User: The target is urease subunit gamma from Haemophilus influenzae.

Target sequence: MHLTSREQEKLMLFLAGELAAKRKARGVKLNYPETIAYIASHLQEAARDGMSVAEVMQYGSTLLTVDDVMEGVAEMVHEVQIEATFPDGTKLVTVHNPIR

Starting nanobody, numbered sequentially along the chain: EVQLVESGGGVVQPGGSLRLSCAASGFNFRYYEMSWVRQAPGKGPEWVSYINFDGSRKRYADSVKGRFTISRDNSKNTLYLQMNSLRPEDTALYYCAKPLYSGGNRTYYLSSQGTLVTVSS

In silico complex, binder last:
């Protein structure tokens, strides 16, 4: 299998996000890297499914609350940003203060 | 075209149970938090319950807490409300609600139909 560096990064993000999701589902409070991976991977999948930039940003703000993450993590996550391809080009999507 | 179609309403005696369904189409249901809203005759709308995109977080109005259970099946694009221990004050037209995003403002789409629940002895 021959993957570019960008393809490897996206695959690792998806896997890290899936691990975080499985941990969350069994009641584990997420640490900082798990929180970033969870949010970013969900944003990538929403974009891939055809959500607009505005829809992806709003979706991102509904993903986690302070109760889903370890103490202190919500304050550490100031923003999560992804690069995703939309019909009119590849764009950066930023969700500010996503943990509410 | 966004569509929300409620069903499962009816006439029931106090203490009875009903299960409401909301069939969603025209949008990516699995990415949206959803709510139930009700409107009793001659009154304004009242928020009933909320569920996040994957069902892991649920909230209820104090008036229904412990009696109503919200749920969703993202594979069927369907939202549910299980209503137990129904009371006459639960009589209302019930709607499911989807958020809309317009220039950063948050508003909600409701269908024009709803499903009527009547609780009477």
């Amino acid at each position: 299998m021959h993957l570019t560096s960008r393809e490897q990064e996206k695959l690792m993000l998806f896997l890290a996000g899936e691990l975080a999701a499985k941990r969350k589902a069994r009641g584990v409070k997420l640490n900082y890297p798990e929180t970033i991976a969870y949010i970013a991977s969900h944003l990538q999948e929403a974009a891939r499914d055809g959500m607009s930039v505005a829809e992806v940003m709003q979706y991102g703000s509904t993903l986690l609350t302070v109760d889903d993450v370890m103490e202190g993590v919500a304050e550490m996550v100031h923003e999560v940003q992804i690069e995703a391809t939309f019909p009119d080009g590849t764009k950066l999507v930023t969700v500010h203060n996503p943990i509410r | 075209e966004v569509q929300l179609v409620e069903s499962g309403g009816g006439v029931v005696q106090p203490g009875g149970s009903l299960r409401l369904s909301c069939a969603a189409s025209g949008f990516n249901f699995r990415y949206y938090e959803m709510s139930w809203v009700r409107q009793a005759p001659g009154k304004g709308p009242e928020w009933v319950s909320y569920i996040n995109f994957d069902g892991s977080r649920k909230r209820y109005a104090d008036s229904v807490k412990g009696r109503f259970t919200i749920s969703r099946d993202n594979s069927k694009n369907t939202l549910y409300l299980q209503m137990n221990s129904l009371r006459p004050e639960d009589t209302a037209l019930y709607y499911c609600a989807k958020p809309l995003y317009s220039g950063g403002n948050r508003t909600y789409y409701l269908s024009s139909q709803g499903t009527l629940v009547t609780v009477s002895s």

Reply: All structures and outcomes here are computed predictions, untested by experiment.

User: What does Y101→L do to the binder?

Reply: Binder Y101 rests against target Q58. With leucine there, the design is far less likely to bind, by the model. No reliable binding pose emerges, so perhaps a smaller, branched side chain cannot stand in for the flat ring. The starting sequence remains the working design.

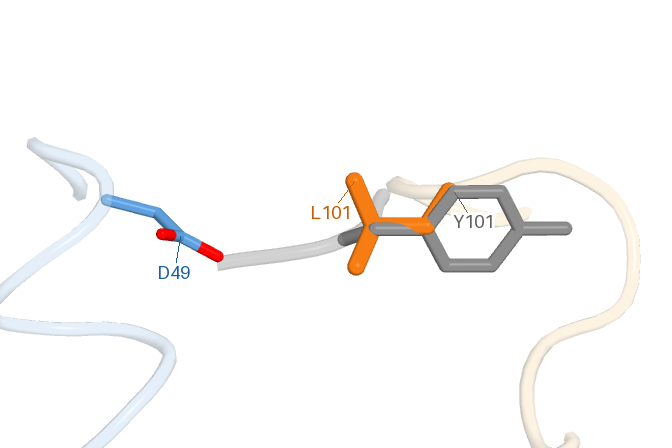
Y101→L near target D49, with the old binder overlaid on the new pose, the old side chain gray, the new one orange and target residues blue. Here and below, any dashes link polar atoms that lie close in one sampled model; the discussion ignores those that don't recur across predictions.

User: What about N28→L/R57→T/Y101→F/R106→N?

Reply: Binder N28 touches target M51, and R57 meets target T65 and forms a salt bridge with D68. Binder Y101 and, faintly, R106 contact target Q58. The combination is strongly disfavored by the calculation and is dropped. The binder cannot be placed with confidence, and this design alone cannot show which mutation is responsible.

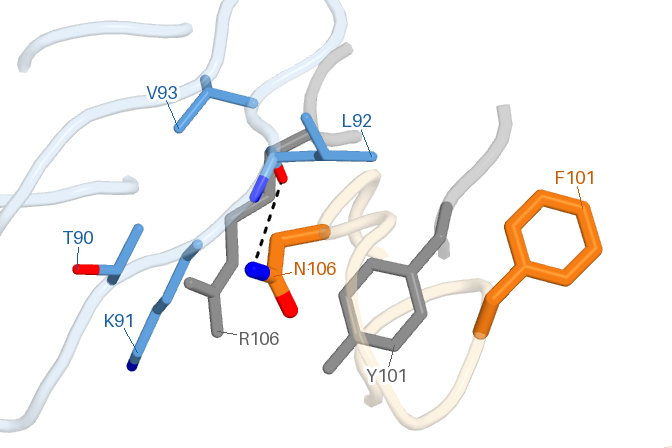
R106→N and Y101→F with target T90, K91, L92 and V93, the old binder overlaid on the new pose.

User: And Y101→F alone?

Reply: This keeps the ring that lies against target Q58 and removes only its hydroxyl. The result is a much poorer predicted binder, with no dependable pose. The tyrosine shows no hydrogen bond to the target, so its contacts do not explain the loss.

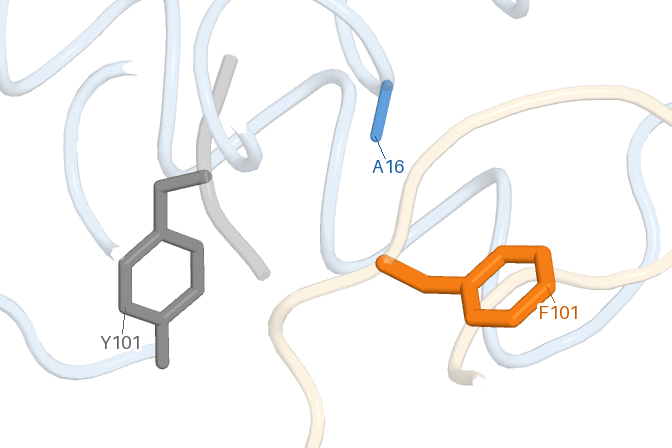
Y101→F near target A16, with the old binder superimposed on the new pose.

User: How does Y32→N/E33→G/F53→Y/Y101→T fare?

Reply: Binder Y32 touches target M51 and hydrogen-bonds to E55, while E33 grazes target T62. Binder F53 sits against target H42, Y59 and L63, and Y101 against Q58. Together the mutations are predicted to be very harmful, and none is kept. The model finds no convincing pose, plausibly because two aromatic contacts disappear at once.

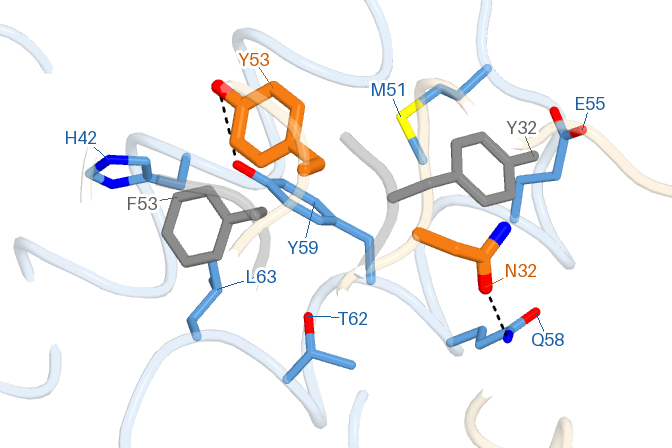
F53→Y and Y32→N among target H42, M51, E55, Y59 and L63.

User: What happens with just F53→Y?

Reply: It adds a hydroxyl to the ring that meets target H42, Y59 and L63. This is predicted to destabilize the complex. The tyrosine keeps those neighbors and hydrogen-bonds to target Y38, and binder Y101 gains contact with target E55. However, binder N28 loses target M51, and R57 loses its salt bridge to target D68. Accommodating the hydroxyl may shift the binder at a cost the new bond does not repay.

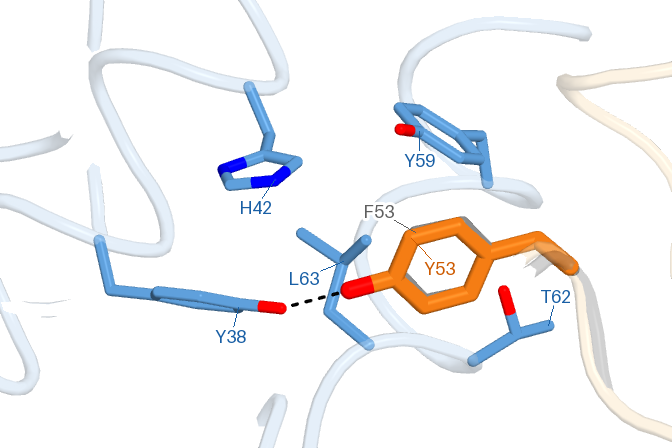
F53→Y with target Y38, H42, Y59, T62 and L63.

User: What does N28→L do on its own?

Reply: Binder N28 lies against target M51. The leucine version is a better predicted binder and becomes the working design. L28 contacts target D49 instead. Leucine is close to asparagine in size but nonpolar, so it may fit here without the cost of stripping water from an amide.

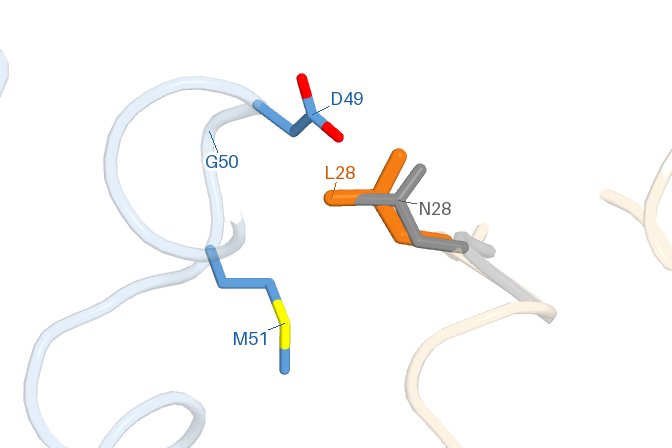
N28→L beside target D49, G50 and M51.

User: How about Y31→N/F53→A/Y101→H/R106→Y?

Reply: Binder Y31 touches target A46, D49, M51 and Y59, and hydrogen-bonds to D49 and the E45 backbone. F53 meets target H42, Y59 and L63, Y101 now meets target E55 and Q58, and R106 brushes target Q58 and T62. By the model, this design is far less likely to bind. It has no settled pose, probably because so much aromatic surface is removed, though the individual effects cannot be separated.

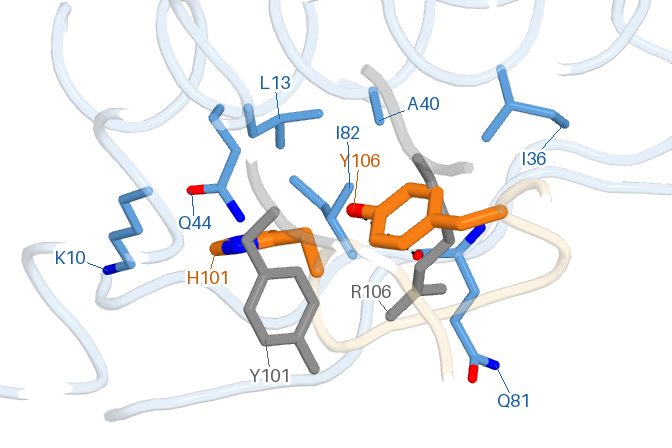
Y101→H and R106→Y with target K10, L13, I36, Q44 and I82, the old binder overlaid on the new pose.

User: What is the effect of R57→Y?

Reply: In the working design, R57 touches target T65 and hydrogen-bonds to the backbone of T62. The mutation is predicted to be harmless but brings no gain, so arginine stays. Tyrosine keeps the T65 contact without the backbone bond, while binder R106 gains a hydrogen bond to target Q58. This suggests that position 57 does not need a positive charge.

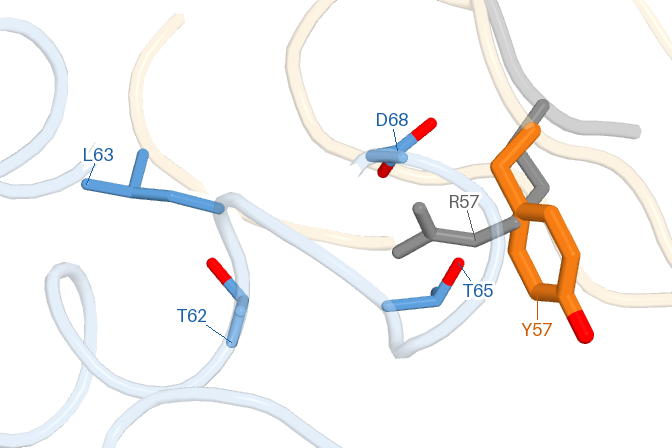
R57→Y with target T62, L63, T65 and D68.

User: And L28→P/F29→L/F53→Y/L100→E?

Reply: Binder L28 touches target D49, and F53 touches target H42, Y59 and L63. Binder F29 and L100 have no consistent target partner. The calculation strongly disfavors this set. P28 loses the D49 contact, and L29 and E100 make no lasting ones. Y53 trades target H42 for T62 and hydrogen-bonds to Y38 and the L63 backbone, while binder D54 gains a salt bridge to target K24. Changes in loop shape may outweigh these new bonds, but no single cause is isolated.

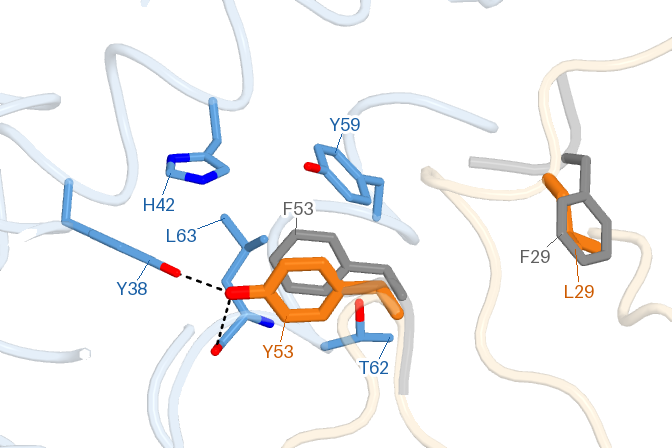
F53→Y and F29→L with target Y38, H42, Y59, T62 and L63.

User: What does R106→I change?

Reply: Binder R106 only skims target Q58 and T62. Isoleucine probably makes a poorer predicted binder, and it is not adopted. It has no persistent target contact. Binder Y101 gains a hydrogen bond to target Q58, but Y31 loses its bond to the target's E45 backbone, so any cost may be indirect.

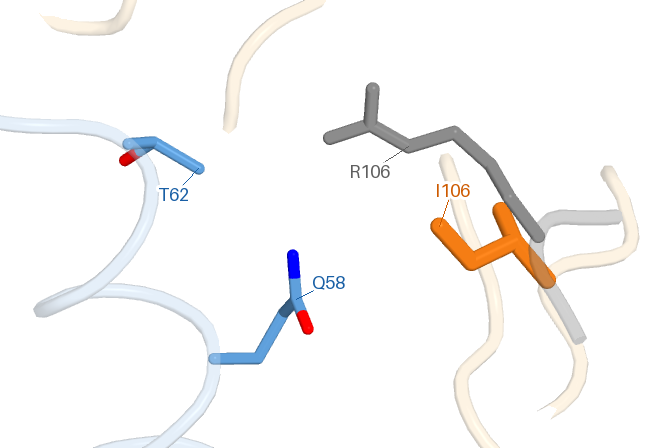
R106→I near target Q58 and T62.

User: What about N105→D?

Reply: Binder N105 makes no regular contact with the target. Aspartate here is predicted to destabilize the complex greatly, leaving no trustworthy pose. The contacts offer no explanation.

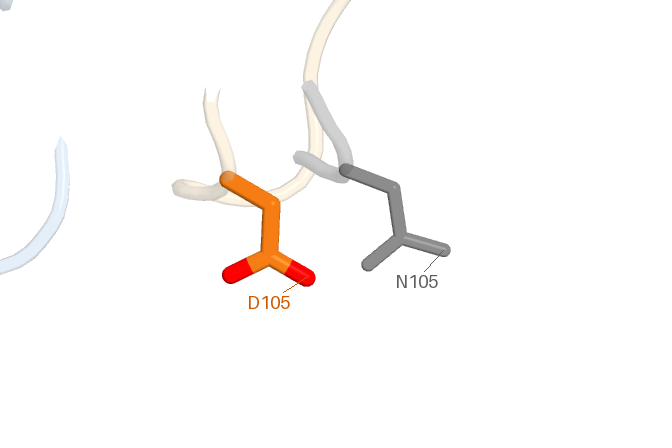
N105→D, with the old binder superimposed on the new pose.

User: How does R57→T do?

Reply: It replaces the arginine that reaches target T65 and the T62 backbone. Threonine is slightly favored by the calculation and joins L28 in the working design. It only grazes T65, and binder R106 now lies near target R100, a pairing of like charges. Neither accounts for the gain, although a short side chain may lose less freedom on binding.

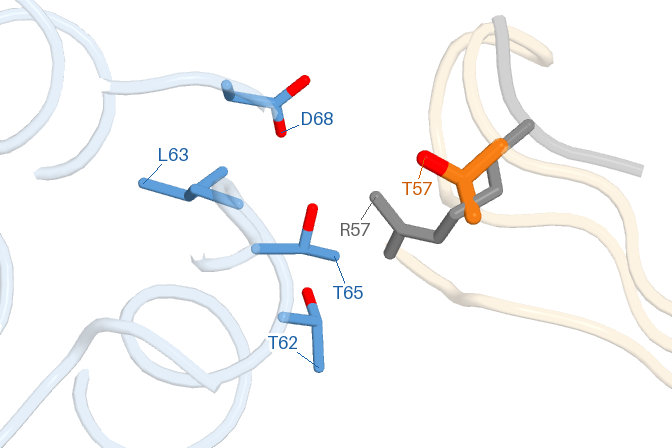
R57→T with target T62, L63, T65 and D68.

User: What does Y101→F do in this background?

Reply: Binder Y101 rests against target E55 and Q58. Removing its hydroxyl is again predicted to be very harmful, so tyrosine stays. The model cannot settle on a pose, and the reason remains unclear.

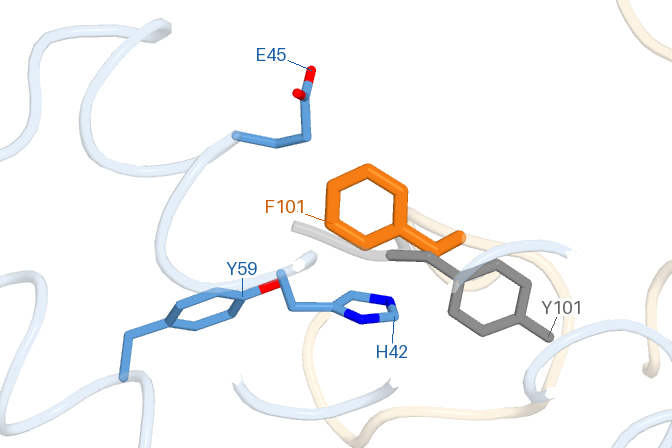
Y101→F with target H42, E45 and Y59, the old binder overlaid on the new pose.

User: And E33→P?

Reply: Binder E33 now touches target T62 and forms a salt bridge with target R100. With proline, the design is much less likely to bind, by the model, and is set aside. No reliable pose appears. Proline removes the charge and restricts the backbone, and either change could matter in this sequence context.

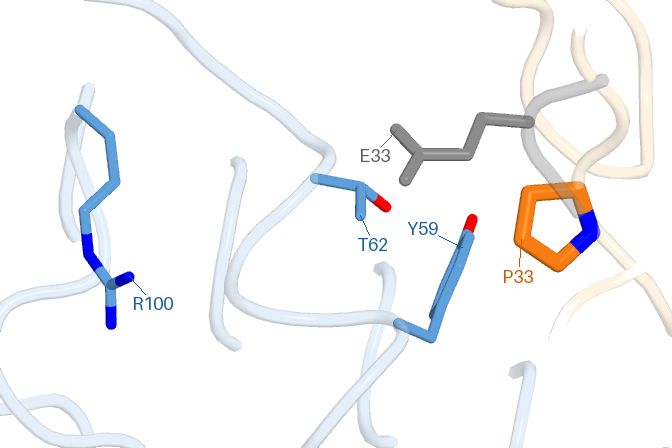
E33→P with target Y59, T62 and R100.

User: What comes of E33→P/L100→D/Y101→F/G103→K?

Reply: Binder E33 contacts target T62 and R100, and Y101 contacts target E55 and Q58. Binder L100 and G103 have no stable contacts with the target. This combination is predicted to stabilize the complex, and all four mutations enter the working design.

F101 now lies against target M51, Y59 and T62 as well as E55 and Q58. P33 keeps the T62 contact without the salt bridge, and binder R106 is no longer close to target R100. Binder D100 and K103 form no lasting target contacts. Since E33→P and Y101→F are each very harmful alone in the same background, the predicted benefit belongs to the combination. Perhaps the loops rearrange so that the nonpolar ring seats more fully.

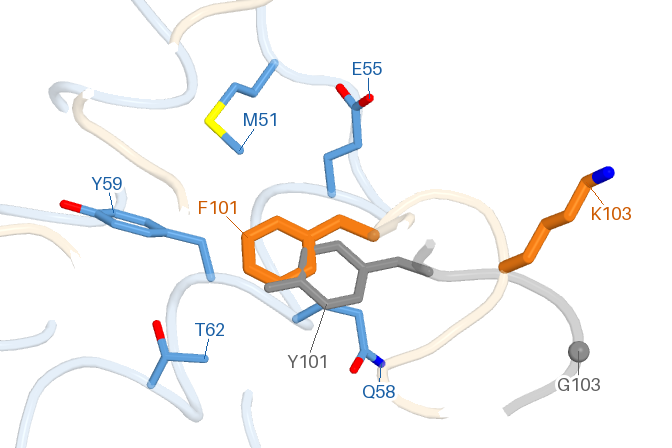
Y101→F and G103→K with target M51, E55, Q58, Y59 and T62.

User: How does N105→D behave now?

Reply: Binder N105 still lacks a regular target partner. This time aspartate is predicted to be harmless, though not helpful, and it is not kept. D105 has no partner either. Elsewhere, binder Y50 touches and hydrogen-bonds to target R100, while binder R59 brings a like charge near that arginine. These effects may cancel, and the contrast with the earlier result suggests that tolerance depends on the surrounding sequence.

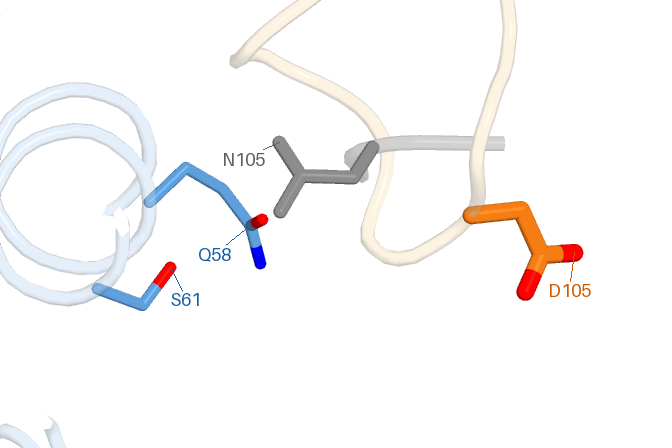
N105→D near target Q58 and S61.

User: And N105→Y?

Reply: This puts a large ring in place of the same unengaged asparagine. By the model, the design is about as likely to bind as before, so N105 stays. Tyrosine finds no consistent contact, presumably because this position lies outside the binding surface.

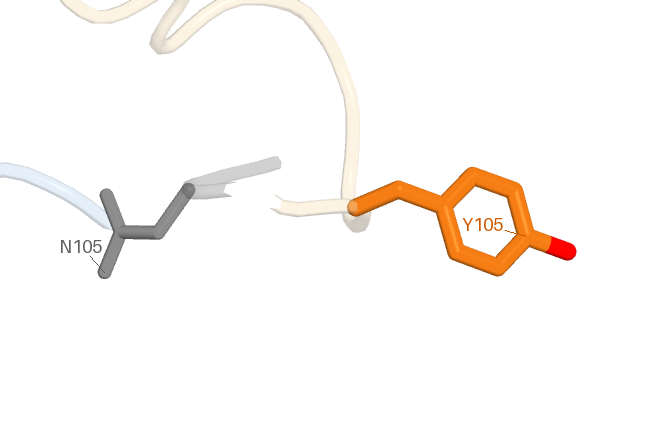
N105→Y, with the old binder overlaid on the new pose.

User: What about F53→Y/T57→R/F101→Y/N105→D?

Reply: Binder F53 meets target H42, Y59 and L63, and T57 brushes target T65. F101 covers target M51, E55, Q58, Y59 and T62, while N105 has no steady partner. The result is a far poorer predicted binder, and the working design stands.

Y53 adds a hydrogen bond to target Y38. R57 touches target T65, bonds to the T62 backbone and pairs with D68, and binder Y32 gains a hydrogen bond to target E55. Y101 loses target T62, and D105 remains unengaged. Burying more polar groups may cost more than their bonds return, though no one mutation can be blamed.

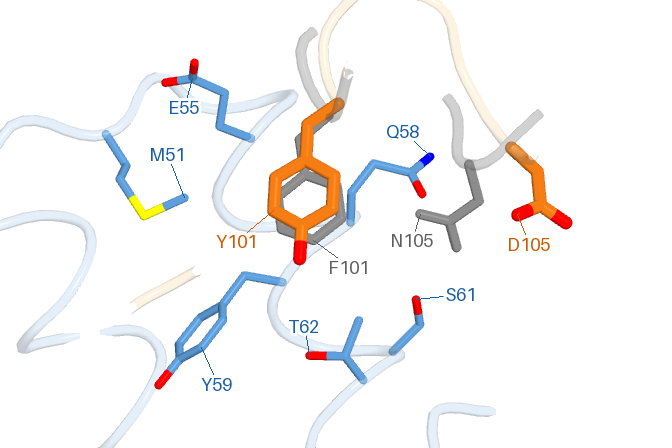
F101→Y and N105→D with target M51, E55, Q58, Y59, S61 and T62.

User: Which design is best overall, and what does this target want from a binder?

Reply: The best carries N28→L/E33→P/R57→T/L100→D/Y101→F/G103→K. It is a far better predicted binder than the start, with a confidently modelled interface.

Final sequence: EVQLVESGGGVVQPGGSLRLSCAASGFLFRYYPMSWVRQAPGKGPEWVSYINFDGSTKRYADSVKGRFTISRDNSKNTLYLQMNSLRPEDTALYYCAKPDFSKGNRTYYLSSQGTLVTVSS

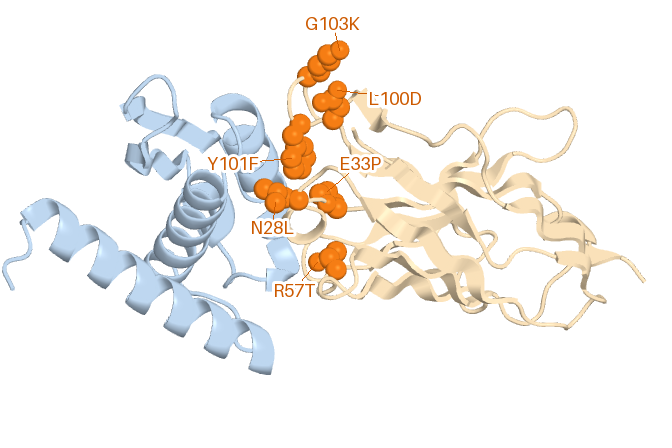
The final complex, with the target pale blue, the binder pale orange and side chains that differ from the start as orange spheres.

The predictions favor aromatic side chains at binder positions 31, 53 and 101, gathered around Y59 on the target's helical face. Y31 also covers target A46, D49 and M51 and hydrogen-bonds to D49. F53 reaches target H42 and L63, and is preferred to tyrosine. F101 spans target M51, E55, Q58 and T62, but is favored only in the design that brings in P33, D100 and K103 with it.

Around this core, the calculation prefers nonpolar leucine at 28, against target D49, and slightly prefers small threonine at 57. Binder Y32 touches target M51, and P33 touches target T62. R30 forms a salt bridge with target D49 and S56 hydrogen-bonds to target K24, though no mutation probes either.

The predictions argue against shrinking the central rings, adding a hydroxyl at 53, introducing P33 or F101 alone and, less firmly, putting isoleucine at 106. Neither substitution at 105 helps. They favor close aromatic packing over simply adding hydrogen bonds and salt bridges.